Mutations in a nanobody designed against a YCII-related domain-containing protein

The target is a YCII-related domain-containing protein, possibly represented here by a single domain. The site combines a helical stretch, where glutamates lie beside aromatic and aliphatic side chains, with nearby strands and loops. The binder is a 125-residue nanobody, numbered sequentially along its chain rather than by an antibody scheme. All structures and binding effects below, however plausible, are computed and not measured.

Target sequence: MEYMILIYADEARYEAMEEGQMASLMAEFAGYTQALEAAGVLRGGGELAPVGSATSVRVRNGKPVVTDGPFAETKEQLGGYYLLACANLDEALVWAGRCPVASLGTIEVRPVTA

Starting binder sequence: DVQLVESGGGSVQAGGSLRLSCAASGKTSGIFRMGWFRQAPGKEREGVAAGRRKSGKTYYADSVKGRFTVSLDNAENTVYLQMNSLKPEDTALYYCAASLRKLSPALDPNGMNYWGQGTQVTVSS

The predicted pose of the binder on its target:
């Protein structure tokens, strides 16, 4: 089954990181991605721009409503994702726990049903 | 998207000063970092100075530390480069750049998403 790995963190933490901390986190993500590839589970992934770059769209009474920013204000913002093909949820949770951001933010695991 | 417009380039004698400005327009609220890069003839583009938009943390190439100062004016969506004690080796085309990437080295040109057209700085001996 495919699982979304949704990576949440407070963007203020990235703003506060020293350059060495940033470099270490980048290396951890490179290693994590390589491990996913080597295990044959990686189907996709990406880093998202800061939440201030988001645009939200609704359609109400046949009319599009477009607003700057995310549709919800949150303590931790979606900053990236992976799409994994795992045998079960337990395998997906093992990978989620190994995500570099798991120790400073939150990883949401969601099955893809279609 | 984001548009970047540089100004303030020109010619100056060694030991002189110049101040570059770069105004950002468009969807600027997602910018994480802004900075300055330069390219001399026959050389690769190199990072000069950059700053994080919200925290104001700044980063400098070793060759410019103590001589150049980067600053950001978030109210005007503008980044500045104050260049003091200019040397002939500072002669280059200077580019403003902006990054949406949280996980990128501050002075890596490959981490930048938007570029200005550049402004020439010439330092004569």
């Amino acid at each position: 089954m495919e699982y979304m790995i949704l990576i949440y963190a407070d963007e203020a933490r990235y703003e506060a990181m020293e350059e060495g901390q940033m470099a270490s986190l980048m290396a951890e993500f490179a290693g994590y991605t390589q491990a996913l590839e080597a295990a044959g589970v990686l189907r996709g992934g990406g880093e998202l721009a800061p939440v201030g770059s988001a645009t939200s769209v609704r359609v109400r009474n046949g009319k599009p409503v477009v607003t700057d920013g995310p549709f919800a204000e949150t303590k931790e913002q979606l900053g990236g994702y992976y799409l994994l093909a795992c045998a079960n949820l337990d395998e997906a949770l093992v990978w989620a726990g190994r995500c570099p951001v798991a120790s400073l933010g939150t990883i949401e695991v969601r099955p893809v049903t279609a | 998207d984001v548009q970047l417009v540089e100004s303030g380039g020109g010619s100056v004698q060694a030991g002189g000063s110049l101040r570059l400005s770069c105004a950002a327009s468009g969807k600027t609220s997602g910018i994480f970092r802004m900075g300055w890069f330069r390219q001399a003839p026959g050389k690769e583009r190199e990072g000069v100075a950059a700053g994080r938009r919200k925290s104001g943390k700044t980063y400098y190439a070793d060759s410019v530390k103590g001589r150049f100062t980067v600053s950001l004016d978030n109210a005007e969506n503008t980044v500045y480069l104050q260049m003091n004690s200019l040397k002939p080796e500072d002669t280059a085309l200077y580019y403003c750049a902006a990054s949406l990437r949280k996980l990128s080295p501050a002075l890596d040109p490959n981490g930048m998403n938007y570029w200005g057209q550049g402004t020439q700085v010439t330092v004569s001996s």

Each mutant is built on and compared with the best design so far, called the parent sequence. Mutations always refer to the binder, and target residues are labelled as such.

The binder is altered by F32→N, R53→Y and S55→I, and its predicted grip on the target is greatly loosened. In the parent sequence, F32 of CDR1 rests against target Y14 and E15. In CDR2, R53 only grazes target E15, while S55 hydrogen bonds to it. Isoleucine lacks serine's hydroxyl and asparagine offers less packing surface than phenylalanine, but the mutant has no reliable pose from which to identify a cause.

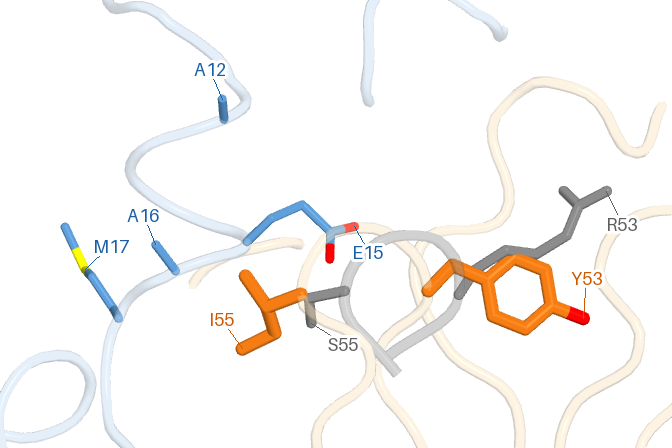
S55→I and R53→Y laid onto the parent's pose near target E15 and A16, with old side chains gray, new ones orange and target residues blue. Dashes in these pictures mark polar contacts in a single prediction; only those that persist from model to model count as bonds in the text.

With G30→A, Y59→W and A106→G, predicted affinity decreases. A30 meets target S53, and W59 adds a hydrogen bond to target E19, against which the tyrosine only packed. However, the backbone bond from position 106 in CDR3 to target E19 disappears, as does the salt bridge from binder R52. These losses may outweigh the gains.

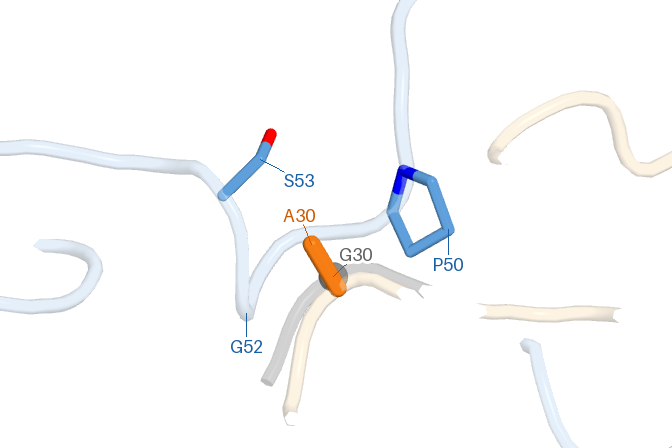
G30→A beside target P50, G52 and S53.

For S29→L and K57→V, the affinity prediction is a decline from the parent sequence. Leucine packs against target G52 but gives up serine's hydrogen bond to its backbone. Valine, short and uncharged, loses both lysine's salt bridge with target E18 and its contact with target A16.

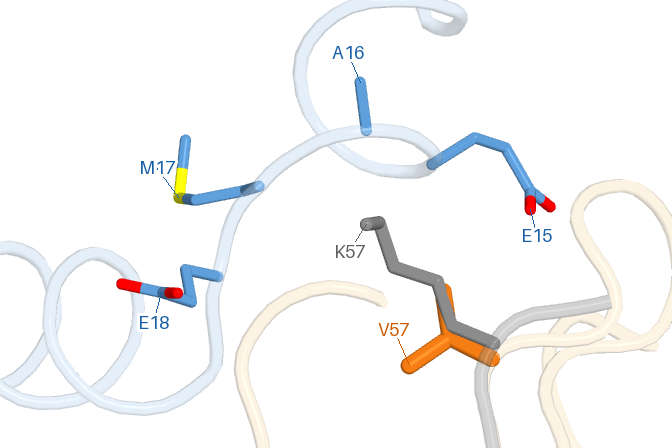
K57→V near target A16 and E18.

The combination K27→M, R52→S and S55→H is predicted to reduce affinity. In CDR1, methionine keeps neither lysine's hydrogen bond to target T55 nor its salt bridge with target D68. S52 still bonds to the backbone of target E15, but no longer reaches target Y14, M17 or E19. H55 retains only part of serine's bonding to target E15. Removing positive charges from an acidic site is a plausible cost.

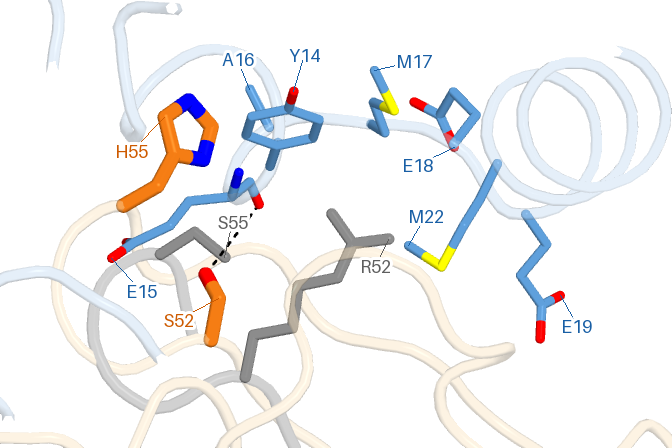
R52→S and S55→H beside target Y14, E15, M17 and E19.

When the binder carries R33→K and S55→Q, its modelled grip is loosened. R33 of CDR1 only brushes target M22, and lysine makes no lasting contact. Q55 extends to target A16 and keeps its backbone bond to target E15, but serine's other bonds to that residue are lost.

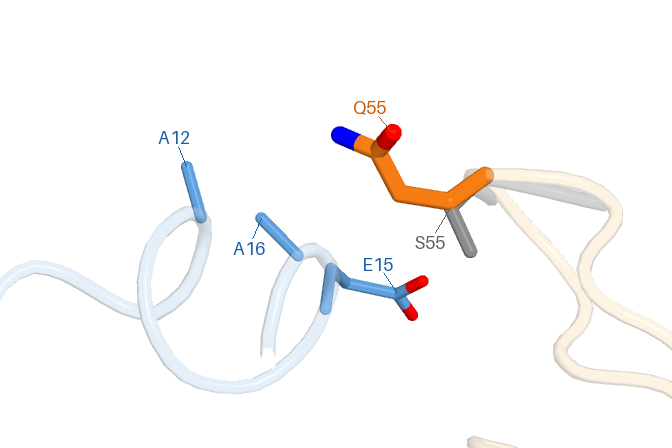
S55→Q near target A12, E15 and A16.

The mutant with F32→E, K57→I and R101→Y shows sharply decreased predicted affinity. It has no dependable pose, so any explanation rests on the parent. Glutamate would put a negative charge beside target E15, isoleucine cannot pair with target E18, and tyrosine removes a CDR3 positive charge near target E47. All could disfavor an acidic surface.

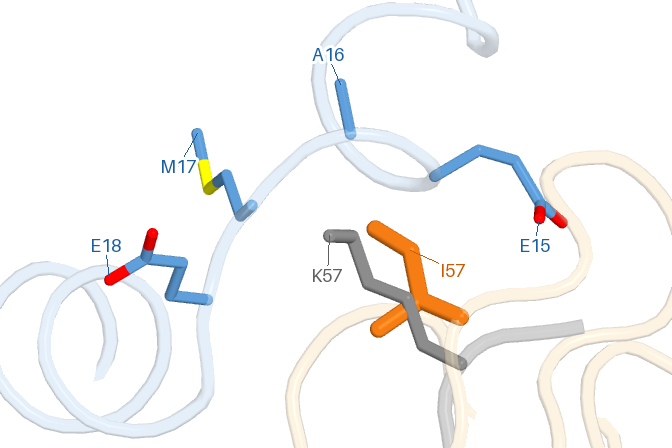
K57→I near target E15, A16 and E18.

The predicted effect of G30→S, K57→S and Y59→H is a decline in affinity. S30 meets target S53, but S57 loses target A16 and E18, and H59 largely withdraws from target E19. The backbone bond from binder A106 to target E19 also goes. A new salt bridge from binder R33 to that glutamate apparently does not compensate.

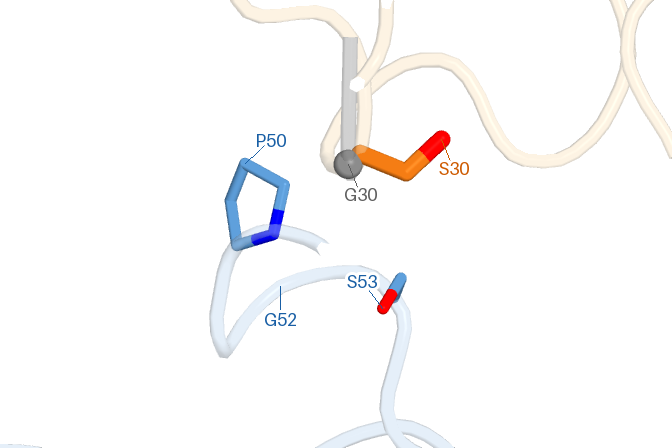
G30→S beside target P50, G52 and S53.

Together, S29→N, S55→N and P105→L are predicted to enhance affinity. In CDR3, proline touched only target M26, whereas leucine spreads across target E19, M22, A23 and M26. N29 trades a hydrogen bond for packing on target G52, and N55 keeps most of serine's interactions with target E15. Wider coverage of the largely nonpolar helix face is the likeliest benefit, although it is not tested alone. This mutant becomes the parent sequence.

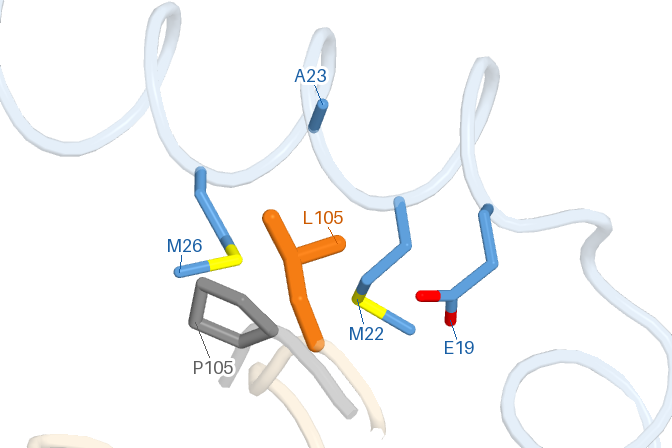
P105→L against target E19, M22, A23 and M26.

The binder is next altered by K54→R and L105→K, which greatly loosens its predicted grip. In CDR2, R54 reproduces lysine's contacts with target E15. K105, however, scarcely meets the helix that leucine covered, suggesting that a charged group suits this methionine-rich patch poorly even with a glutamate nearby. Binder R101 also loses the salt bridge it makes with target E47 in the parent.

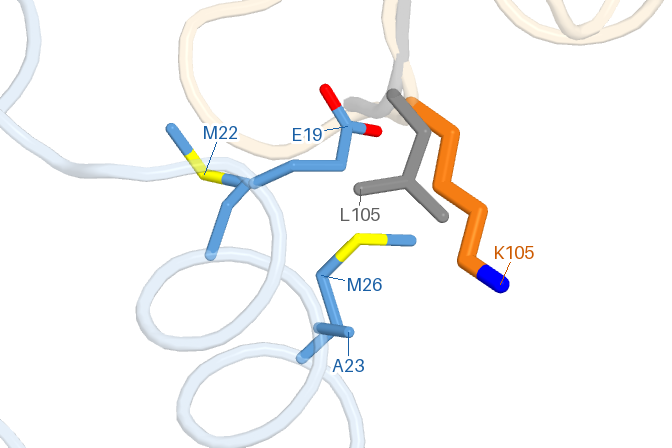
L105→K near target E19, M22, A23 and M26.

With Y59→N, R101→G and L103→W, computed affinity decreases. N59 still lies against target E19, but glycine forfeits the salt bridge with target E47. In CDR3, W103 keeps leucine's contacts with target Y14, L25 and F29, exchanges target M22 for M26, and still hydrogen bonds to target E47, though no longer through its own backbone. The lost charge pair or the added bulk could be responsible.

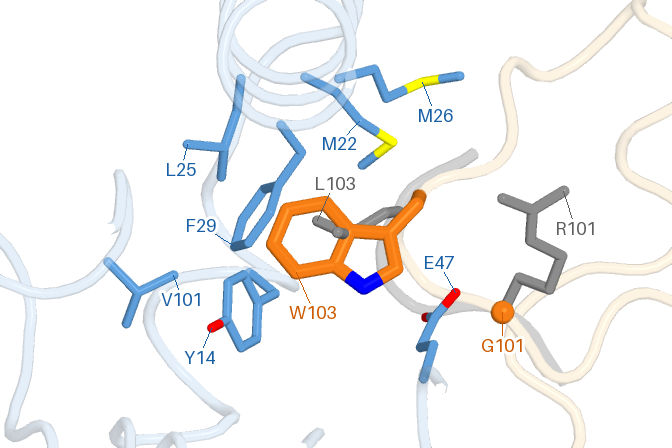
L103→W and R101→G near target Y14, L25, M26, F29 and E47.

For R52→Y and K102→G, the affinity prediction is a steep decline. Tyrosine still packs on target E15 but loses arginine's bonds to the backbone of target E15 and M17, along with the salt bridge to target E19. K102 of CDR3 lay against target E11, Y14 and P50 and hydrogen bonded to target E47, L48 and G79. Glycine, lacking a side chain, leaves only glancing contacts.

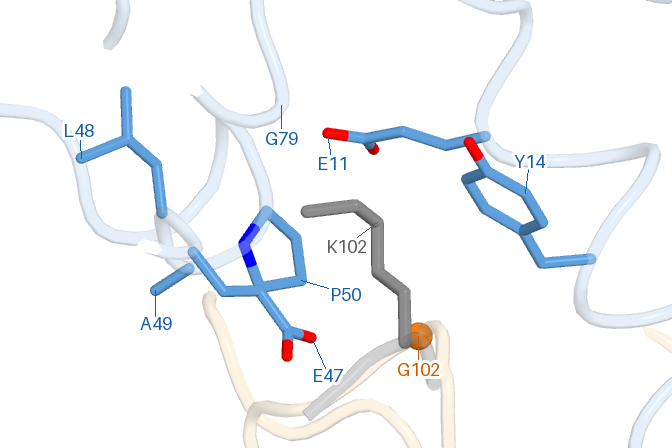
K102→G near target E11, Y14, E47, L48, P50 and G79.

The pair F32→I and L103→N is predicted to roughly preserve affinity, and the parent sequence is retained. I32 keeps target P50 but leaves target Y14 and E15. N103 loses target L25 and F29 while keeping target Y14, M22 and the backbone bond to target E47. Binder R52 exchanges its bonds to the target backbone for a salt bridge with target E15. The contacts do not clearly explain why the lost packing costs so little.

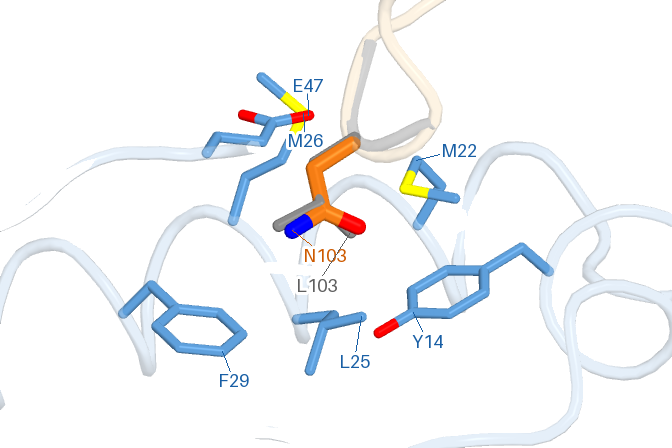
L103→N near target Y14, M22, L25, F29 and E47.

When N55→S and K102→F are introduced, the modelled grip is tightened. Phenylalanine gives up lysine's hydrogen bonds but packs against target E11, Y14, E15 and P50, where a ring can cover both the tyrosine and the glutamates' carbon chains. The restored S55 hardly contacts target E15, so aromatic packing is the more likely source of the gain. Binder R33 takes over from R52 in pairing with target E19. This mutant becomes the parent sequence.

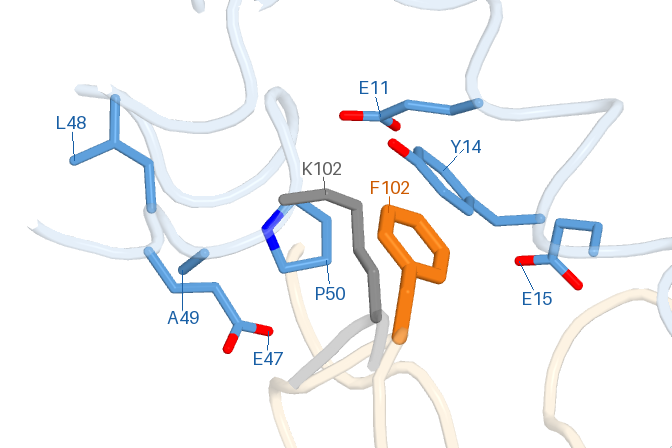
K102→F against target E11, Y14, E15 and P50.

The mutant with K57→F, R101→F and L103→V has greatly decreased predicted affinity. No trustworthy pose emerges. The phenylalanines cannot form the parent's salt bridges with target E18 and E47, and valine has less reach toward target L25 and F29. Since asparagine was tolerated at 103, the lost charges are the stronger suspects.

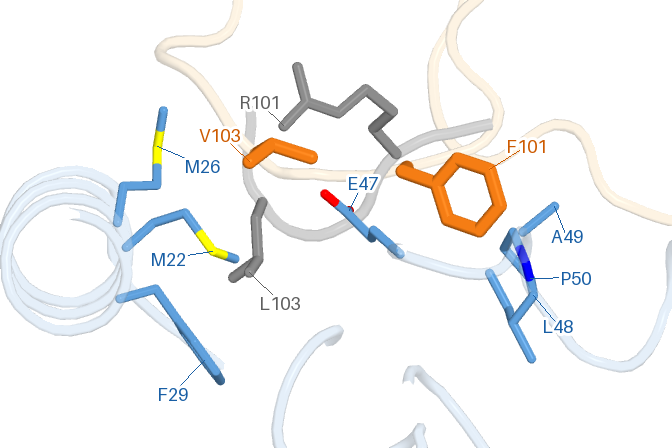
L103→V and R101→F laid onto the parent's pose near target M22, F29 and E47.

The predicted effect of K27→Q, R33→F and K57→G is a large decline in affinity. Glutamine loses target T55 and D68, phenylalanine only skims target E19, and glycine loses target E18. Each mutation removes a salt bridge, and renewed hydrogen bonding from binder S55 to target E15 appears insufficient to replace them.

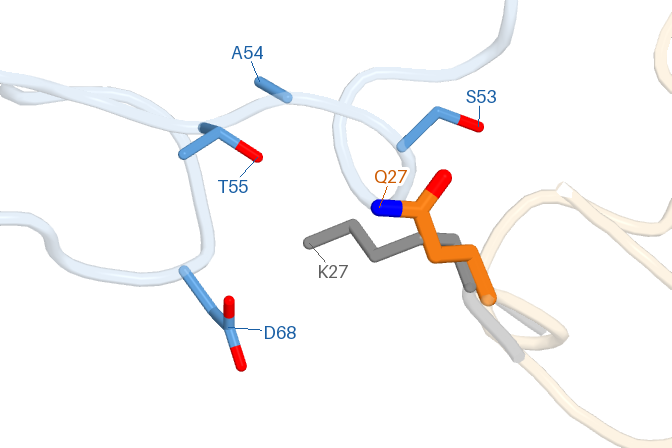
K27→Q near target T55 and D68.

The pair N29→L and L100→I is predicted to leave affinity about unchanged, so the parent sequence stays. L29 packs on target G52 as asparagine did, I100 of CDR3 packs on target A49 as leucine did, and binder R52 regains its salt bridge with target E19. This tolerance of L29 suggests that K57→V contributed to the earlier decline with S29→L.

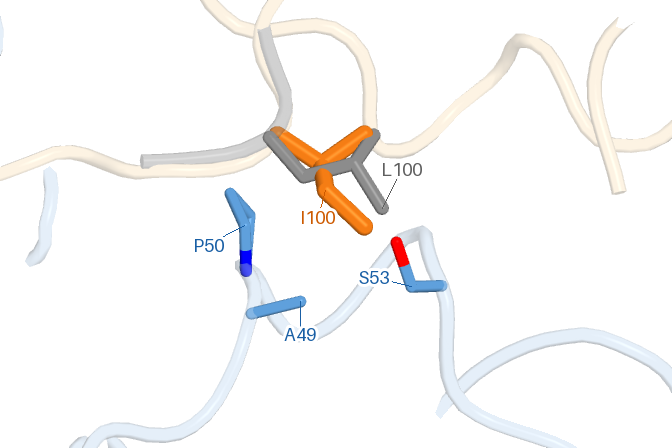
L100→I beside target A49, P50 and S53.

The best design carries S29→N, K102→F and P105→L, with position 55 back to serine. It is predicted to bind far better than the starting binder, and its interface is modelled with confidence.

Final binder sequence: DVQLVESGGGSVQAGGSLRLSCAASGKTNGIFRMGWFRQAPGKEREGVAAGRRKSGKTYYADSVKGRFTVSLDNAENTVYLQMNSLKPEDTALYYCAASLRFLSLALDPNGMNYWGQGTQVTVSS

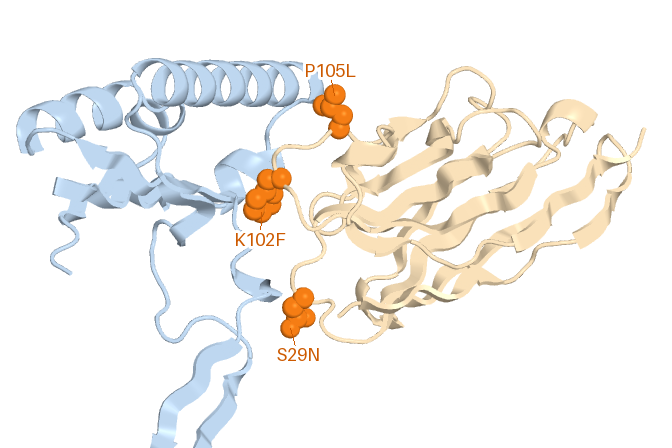
The final complex, with the target pale blue, the binder pale orange and side chains that differ from the start as orange spheres.

Against this target, the predictions favor nonpolar packing from CDR3 supported by positive charges. Position 102 suits an aromatic ring against target E11, Y14, E15 and P50, and position 105 suits leucine along target E19, M22, A23 and M26. L103 reaches target Y14, L25 and F29, although asparagine is tolerated there alongside F32→I. Positions 29 and 100 accept modest changes, and serine or asparagine serves at 55.

The favored charge pairs are binder K27 with target D68, R33 with target E19, K57 with target E18 and R101 with target E47, while binder R52 hydrogen bonds to the target backbone. Every mutant that replaces one of these basic residues fares worse, though none is changed alone. With the same caveat, the predictions argue against glycine at 102, lysine at 105, and asparagine or glutamate at 32.